The target is the bacterial hydrogenase maturation nickel metallochaperone HypA.

Target sequence: MHQGCDGSFGGGAGVVDKLRMMGYSGMAMPVETRLVCEGCGTSFQMKTMEDRCPQCGMVYGVTPCHAHDPRSIQAAGIGY

Starting nanobody, numbered sequentially along the chain: DVQLVESGGGLVQAGGSLRLSCAASGFPSNTVIIYWGRQAPGKGREWVSGIWIKTGSIYYASSVKGRFTISRDNAKNTLYLQMNNLKPEDTALYYCATIVAASDDSDDFVAYWGQGTQVTVSS

Computed backbone of the complex, before any changes:
Amino acid sequence: MHQGCDGSFGGGAGVVDKLRMMGYSGMAMPVETRLVCEGCGTSFQMKTMEDRCPQCGMVYGVTPCHAHDPRSIQAAGIGY
Amino acid sequence: DVQLVESGGGLVQAGGSLRLSCAASGFPSNTVIIYWGRQAPGKGREWVSGIWIKTGSIYYASSVKGRFTISRDNAKNTLYLQMNNLKPEDTALYYCATIVAASDDSDDFVAYWGQGTQVTVSS
Repeated sequence: MHQGCDGSFGGGAGVVDKLRMMGYSGMAMPVETRLVCEGCGTSFQMKTMEDRCPQCGMVYGVTPCHAHDPRSIQAAGIGY
Repeated sequence: DVQLVESGGGLVQAGGSLRLSCAASGFPSNTVIIYWGRQAPGKGREWVSGIWIKTGSIYYASSVKGRFTISRDNAKNTLYLQMNNLKPEDTALYYCATIVAASDDSDDFVAYWGQGTQVTVSS
């Protein structure tokens, strides 16, 4: 899959896979973090390193290395 | 590689206190977080409290906030968890861990963790 040509398969899937493999999906975010969902536009609070939009189920992830920077949070896909 | 050894666990009555210690061989300069986790029998691992090294920020799980205090002694490479007002639901294997960045600007990381120290809170 092309990363630049297929936004549905961006780097977010890889981040979420690593979090799940390491057991860090449930680790709390270090700062209060609100997102506007790329799939549906719903504003929601991201509470953990892996979290999902309550409306459409878009899964988001961020590694602990960049968890303080909301620009590093990446979508993995609806239902990922 | 980081070696981590926990101590201070034991049996304590509800309402009691314990102080856990985690002796580290050292913390690399690219350490991201040092933290305490716990795992109760038949349950998944739970993040309890951590110190984010870059910012100095300290975070607590909601279930322990106000009762537990994380701290460190940099001179001794030691992480502590002061646990007050303990409850039976705090019974778990407590472990310390660290996350180290694979490189300065990478999303990749490596985790190290100790074998843990058992905490049992009787009612």

All structures and effects on binding described here come from computation, and none has been measured in an experiment.

## Candidate 1

What happens when the binder receives Y35->R/W52->L/S106->T, one edit in each CDR?

Result: Predicted affinity is far lower, and the starting design remains the current lead. In that design, binder Y35 hydrogen-bonds to and rests against target Y24, while binder W52 lies against target M27, P30, M49, P64 and A67. Binder S106 only grazes the target. The candidate cannot be placed reliably; losing the aromatic rings is a plausible cause, but no edit is isolated.

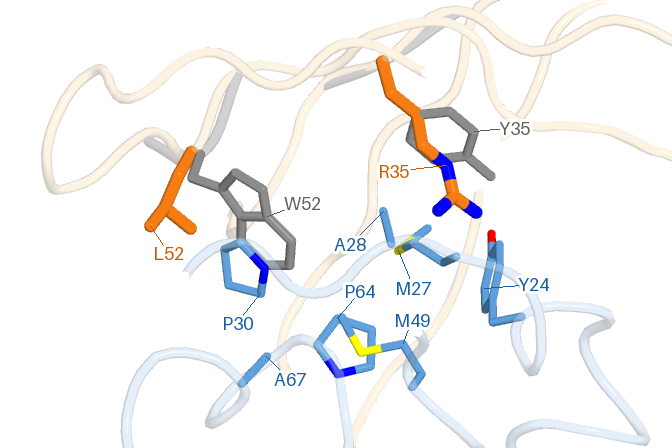
W52->L and Y35->R are overlaid on the earlier pose near target Y24, M27, P30 and P64, with old side chains gray, new ones orange and target residues blue. In every panel, a dashed line is a polar contact in that particular model; a bond that most other predictions lack is treated as absent in the text.

## Candidate 2

How does A111->L in the binder's CDR3 fare?

Result: The edit is predicted to be strongly deleterious. The original alanine sits against target Y24, and with leucine the model finds no dependable binding arrangement. Both side chains are nonpolar, so the likely difficulty is fitting a larger, branched group beside the tyrosine.

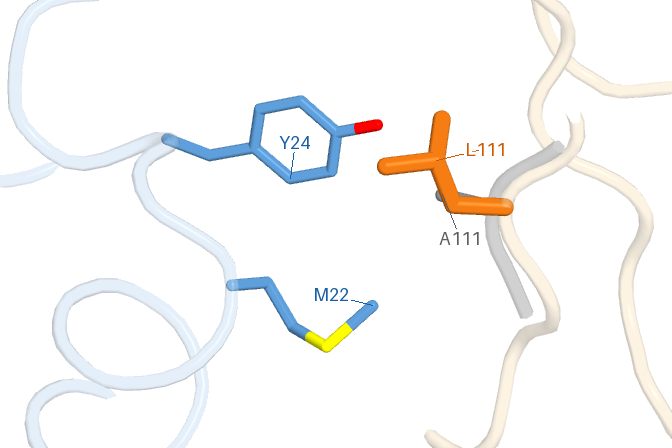
Binder edit A111->L is shown with target M22 and Y24.

## Candidate 3

What is the effect of D107->Y, also in CDR3?

Result: It is predicted to be neutral and is not kept. Binder D107 hydrogen-bonds to target T63 and H66 through its side chain, and to T63 through its backbone. Tyrosine gives up the side-chain bonds but retains the backbone bond and contact with both residues, which appears sufficient in this design.

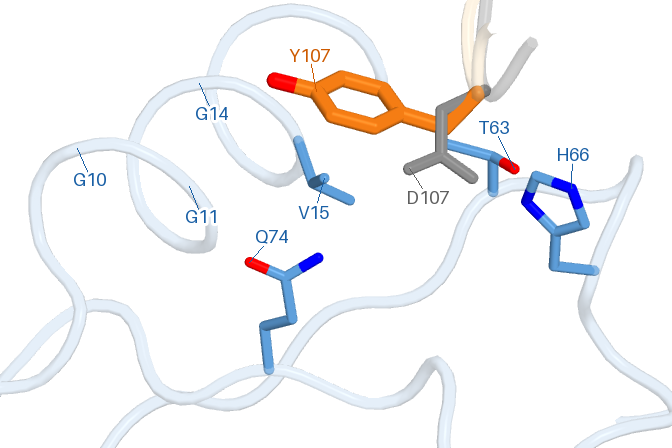
Binder edit D107->Y appears among target residues including V15, T63, H66 and Q74.

## Candidate 4

Does T31->I in the binder's CDR1 change predicted binding?

Result: Predicted affinity is about the same, and the current lead stands. Neither threonine nor isoleucine makes steady contact with the target, so the added hydrophobic surface has no evident partner.

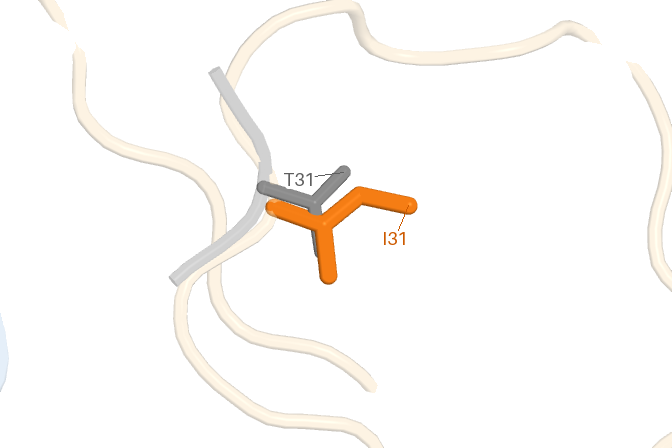
Binder edit T31->I is shown, with no target residue near enough to draw.

## Candidate 5

What follows from combining I99->V/D107->N/F109->I in CDR3?

Result: The candidate is predicted to bind more weakly and is dropped. In the current lead, binder I99 touches target Y24, M27 and P64. Binder F109 nestles among target K18, M22, Y24, T63 and P64, with a backbone hydrogen bond to K18. Shrinking both side chains may underfill this largely nonpolar patch, while asparagine removes the charge beside target H66. The new placement is uncertain, and these effects cannot be separated.

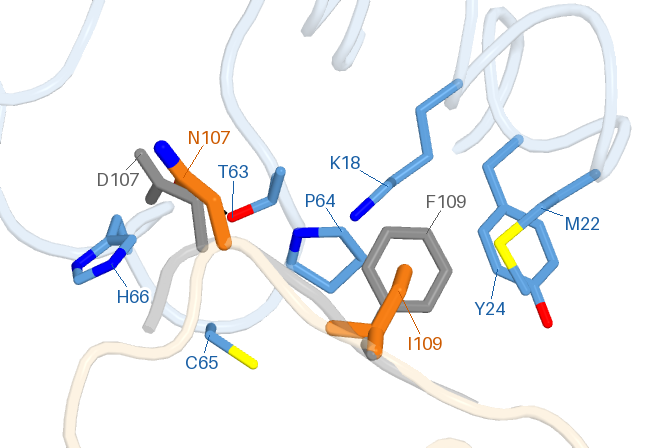
Binder edits F109->I and D107->N are shown near target K18, M22, Y24, T63 and H66.

## Candidate 6

How does the binder respond to V32->S/F109->W/A111->F, spanning CDR1 and CDR3?

Result: Much weaker binding is predicted, so none of the edits is kept. Binder V32 normally lies against target P64 and C65, and serine offers less nonpolar surface there. The other edits both add bulk beside target Y24. No trustworthy complex emerges. Candidate 2 makes phenylalanine at binder position 111 a suspect, without establishing its share.

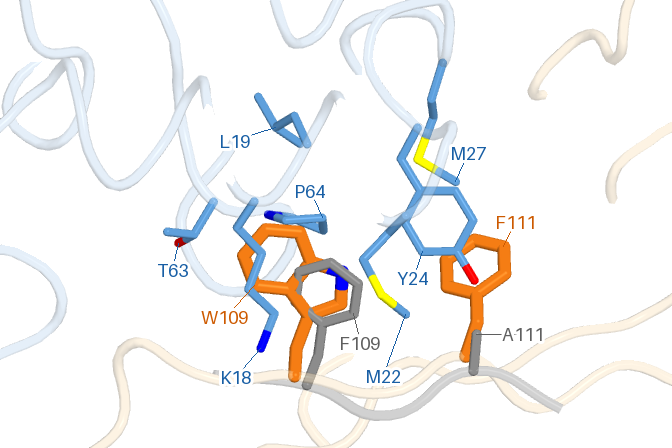
Binder edits F109->W and A111->F appear with target residues including K18, M22, Y24 and P64.

## Candidate 7

What do W52->V/Y59->V/D107->T, in CDR2 and CDR3, do together?

Result: The set is predicted to be strongly deleterious and is discarded. Valine probably cannot span the surface that binder W52 covers, including target M27, P30 and M49. Binder Y59 has no steady contact to lose, while threonine at 107 may alter the bonds to target T63 and H66. These are inferences from the current lead, since the candidate has no reliable modelled position.

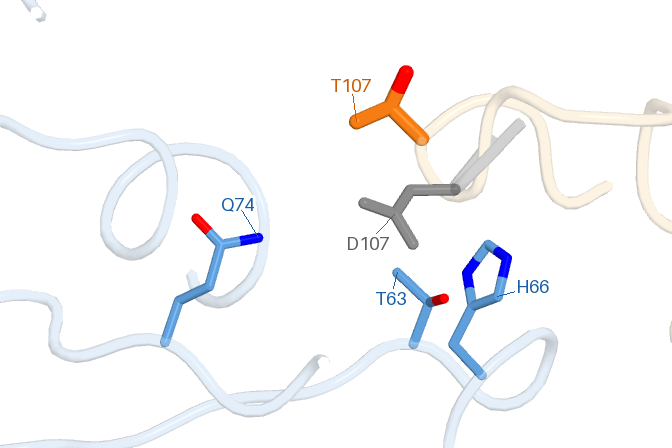
Binder edit D107->T is overlaid on the earlier pose beside target T63, H66 and Q74.

## Candidate 8

What does F109->W in CDR3 do on its own?

Result: Predicted affinity is higher, and this candidate becomes the current lead. Tryptophan keeps the backbone hydrogen bond to target K18 and the contacts with K18, M22, Y24, T63 and P64, and it also reaches target C65. The broader ring seems to outweigh the loss of a hydrogen bond between binder D107 and target T63. The same edit is present in candidate 6, which shows how a combination can hide a useful change.

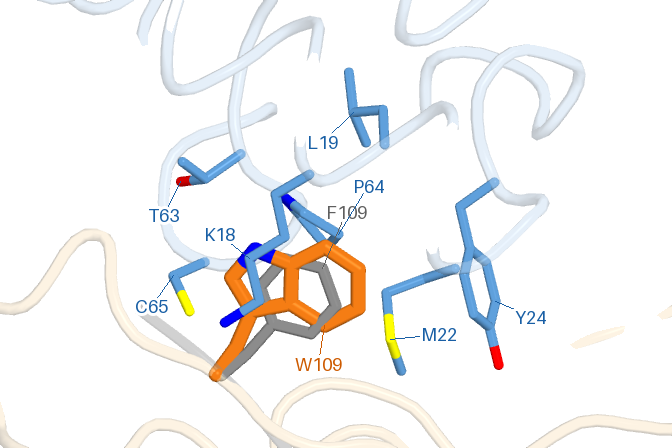
Binder edit F109->W is shown among target K18, M22, Y24, T63, P64 and C65.

## Candidate 9

How does W52->Q in CDR2 compare with the current lead?

Result: It is predicted to bind more weakly, so tryptophan stays. Binder W52 now contacts target P30, M49, P64 and H68. Glutamine touches and hydrogen-bonds to H68 but loses the others, and binder V32 loses target P64. A new polar bond apparently does not repay the loss of broad nonpolar coverage.

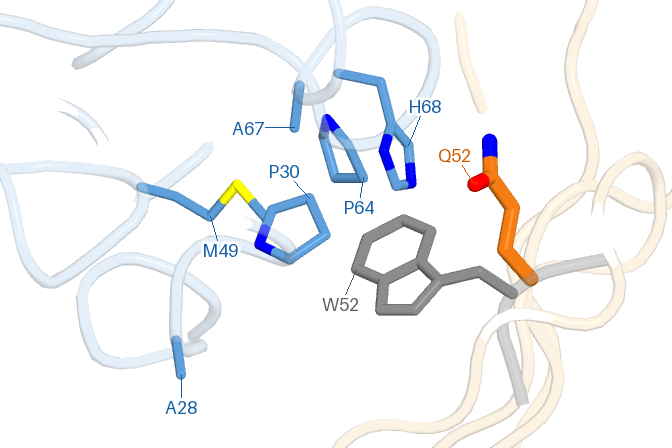
Binder edit W52->Q appears near target P30, M49, P64 and H68.

## Candidate 10

What is predicted for V32->W/W52->Y/S106->N, one edit in each CDR?

Result: Computed affinity is far lower, and the current lead is unchanged. Tryptophan may crowd target P64 and C65, where binder V32 fits, and tyrosine may cover less of the target than binder W52 does. Binder S106 only brushes target C65 and H66. With several edits and no credible bound structure, the cause stays open.

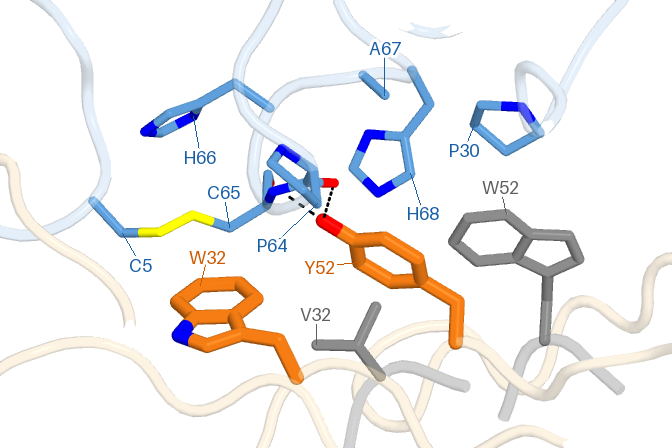
Binder edits W52->Y and V32->W are shown near target P30, P64, C65 and H68.

## Candidate 11

Does T55->V in CDR2 change predicted binding?

Result: The edit is predicted to be beneficial and joins W109 in the current lead. Valine replaces threonine's hydroxyl with a methyl group and still rests against target H68. Nearby, binder K54 gains contact with H68, and binder S57 gains a hydrogen bond to the backbone of target P30. The benefit may therefore come from how the whole loop settles.

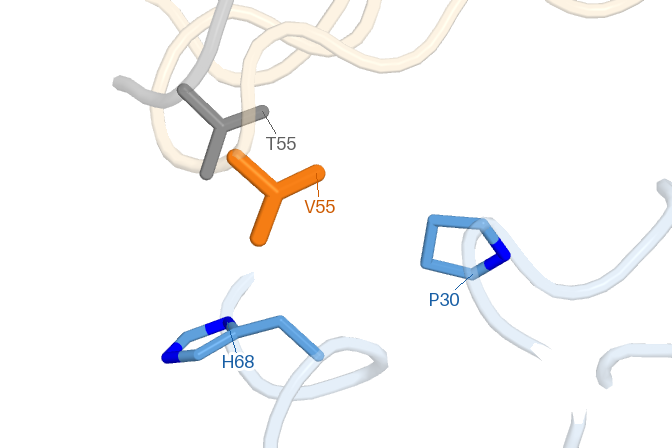
Binder edit T55->V is shown with target P30 and H68.

## Candidate 12

What comes of V110->F in the binder's CDR3?

Result: The change is predicted to be neutral and is not carried forward. Although its neighbor W109 is deep in the interface, binder position 110 makes no lasting target contact as either valine or phenylalanine.

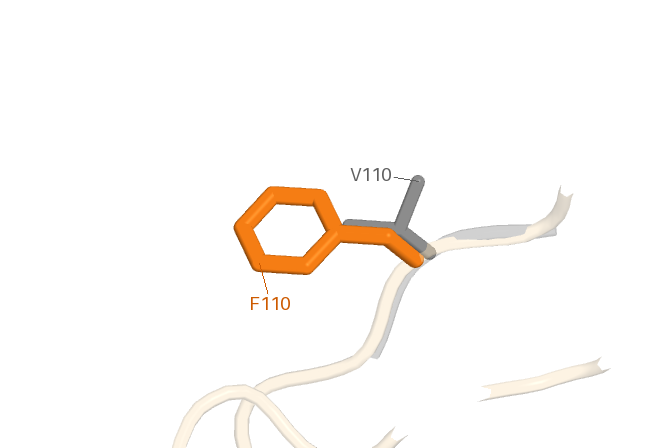
Binder edit V110->F appears with no target residue in drawing range.

## Candidate 13

How does W109->N in CDR3 fare?

Result: Predicted affinity is much lower, and the edit is rejected. The small polar side chain retains only target C65, losing K18, M22, Y24 and P64, along with the backbone bond to K18. Binder Y35 also loses its hydrogen bond to target Y24 and its contacts with Y24 and M27. The ring at binder position 109 thus seems to support neighboring contacts as well as its own.

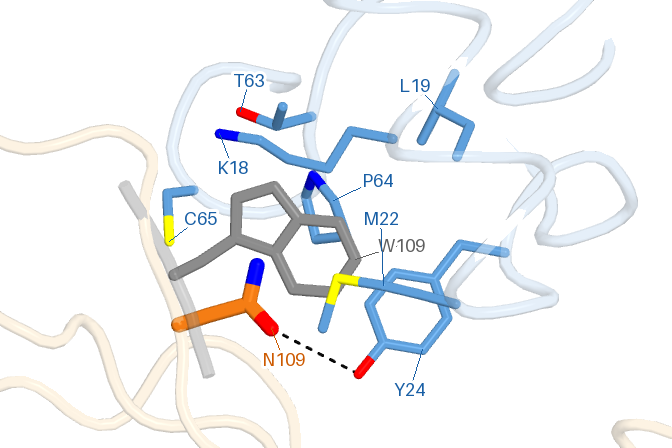
Binder edit W109->N is shown among target K18, M22, Y24, P64 and C65.

## Candidate 14

What does D107->Y do in a binder that now carries V55 and W109?

Result: Here it is predicted to be deleterious, and aspartate stays. Binder D107 only skims target T63 in the current lead, whereas tyrosine presses against target F9 and T63. Binder I33 also gains target M27. However, binder Y35 loses its packing against target Y24 and M27, and binder framework residue R45 loses its hydrogen bond to the backbone of target M22. Those losses may explain why the outcome differs from candidate 3.

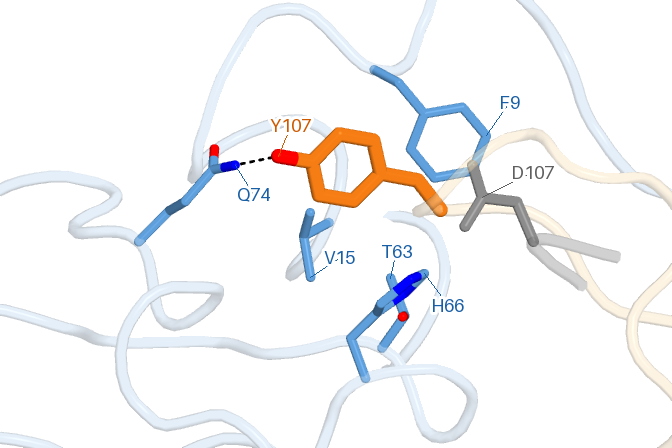
Binder edit D107->Y appears near target F9, T63 and H66.

## Candidate 15

What follows from combining A101->P/W109->F/A111->D in CDR3?

Result: The candidate is predicted to bind more tightly and becomes the current lead, with V55 retained. Binder P101 settles against target C65, which alanine scarcely reaches, and may also stiffen the loop. The restored F109 keeps the backbone bond to target K18 and most of tryptophan's contacts, exchanging target C65 for T63. Binder D111 stays against target Y24 and adds a hydrogen bond to it. Binder D107 gains a backbone bond to target T63 and contact with H66. The credit belongs to the set, since no edit is tested alone in this background.

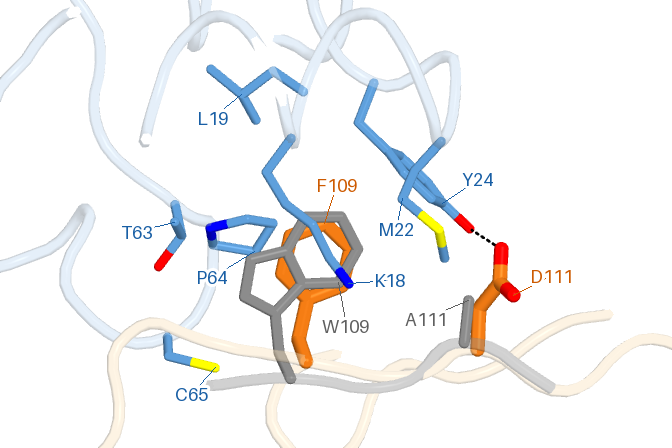
Binder edits W109->F and A111->D are shown near target K18, M22, Y24, T63 and C65.

## Candidate 16

What is the effect of D111->I in CDR3?

Result: It is predicted to be strongly deleterious, so the binder keeps D111. Isoleucine's side chain cannot hydrogen-bond to target Y24, and the model yields no convincing complex. Alanine lacks that bond too yet is tolerated, so, as with leucine in candidate 2, nonpolar bulk is probably part of the problem.

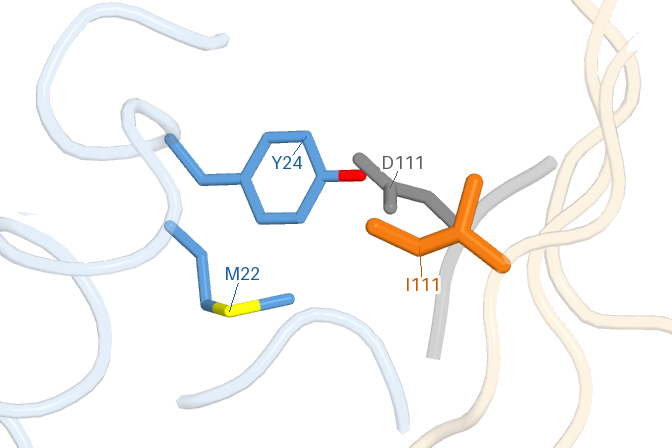
Binder edit D111->I is shown with target M22 and Y24.

## Candidate 17

How does the binder respond to F109->A in CDR3?

Result: Far weaker binding is predicted, and phenylalanine stays. Alanine touches only target Y24, giving up K18, M22, T63 and P64. Binder Y35 loses its hydrogen bond and packing with target Y24, and binder D107 loses its backbone bond to target T63. As in candidate 13, removing the ring appears to loosen the surrounding interface.

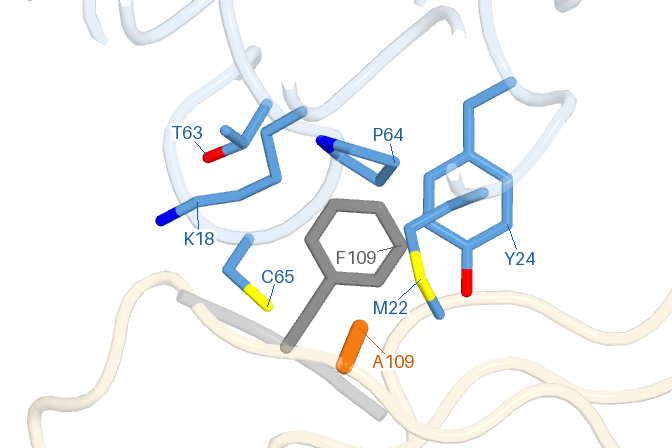
Binder edit F109->A appears among target K18, M22, Y24, T63 and P64.

## Candidate 18

What do P28->T/T31->V/D104->E, in CDR1 and CDR3, do together?

Result: Predicted affinity is essentially unchanged, and the edits are not adopted. None of these binder positions holds a steady target contact before or after, which likely explains the tolerance.

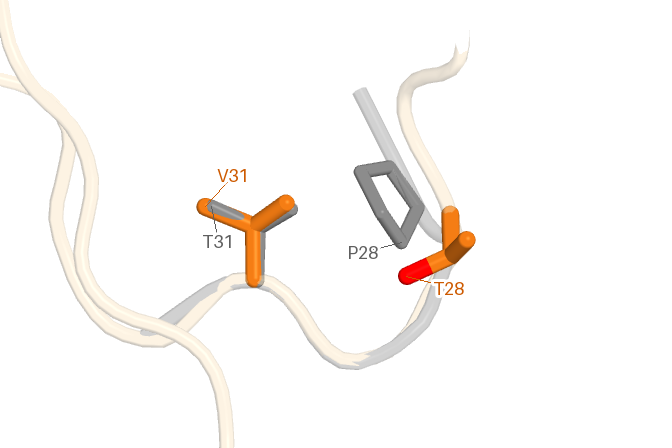
Binder edits P28->T and T31->V are shown, with no target residue close enough to include.

## What the target favors

The best design overall is candidate 15, which differs from the start by T55->V/A101->P/A111->D. It is predicted to bind far more tightly than the starting nanobody, and its interface is modelled with confidence.

Its sequence: DVQLVESGGGLVQAGGSLRLSCAASGFPSNTVIIYWGRQAPGKGREWVSGIWIKVGSIYYASSVKGRFTISRDNAKNTLYLQMNNLKPEDTALYYCATIVPASDDSDDFVDYWGQGTQVTVSS

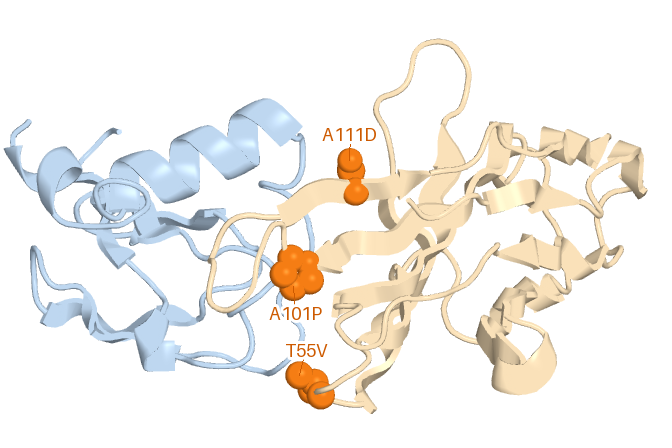
The whole final complex is shown with the target pale blue, the binder pale orange and the side chains that differ from the start as orange spheres.

The predictions favor two aromatic anchors on the binder. Position 109 takes phenylalanine or tryptophan against target K18, M22, Y24 and P64, and W52 covers target M27, P30, M49 and P64. Binder Y35, I99 and framework W47 add packing on target Y24 and M27. Compact nonpolar residues suit the surrounding sites, with binder V32 and P101 against target C65 and binder V55 against target H68.

Polar contacts complete the favored interface. Binder Y35 and D111 hydrogen-bond to target Y24, binder D107 bonds to target T63 and H66, and binder D108 forms a salt bridge with target K18. Binder R45 bonds to the target backbone at M22 and G23, and binder S57 does so at P30. Several of these binder residues are never edited alone, so their importance is inferred from the model.

The predictions argue against small side chains at binder position 109, replacing W52, and bulky hydrophobic residues at 111, where alanine or aspartate fits. Tyrosine at 107 is predicted to be neutral at best, and edits confined to binder positions without steady contact (28, 31, 104 and 110) bring no predicted gain.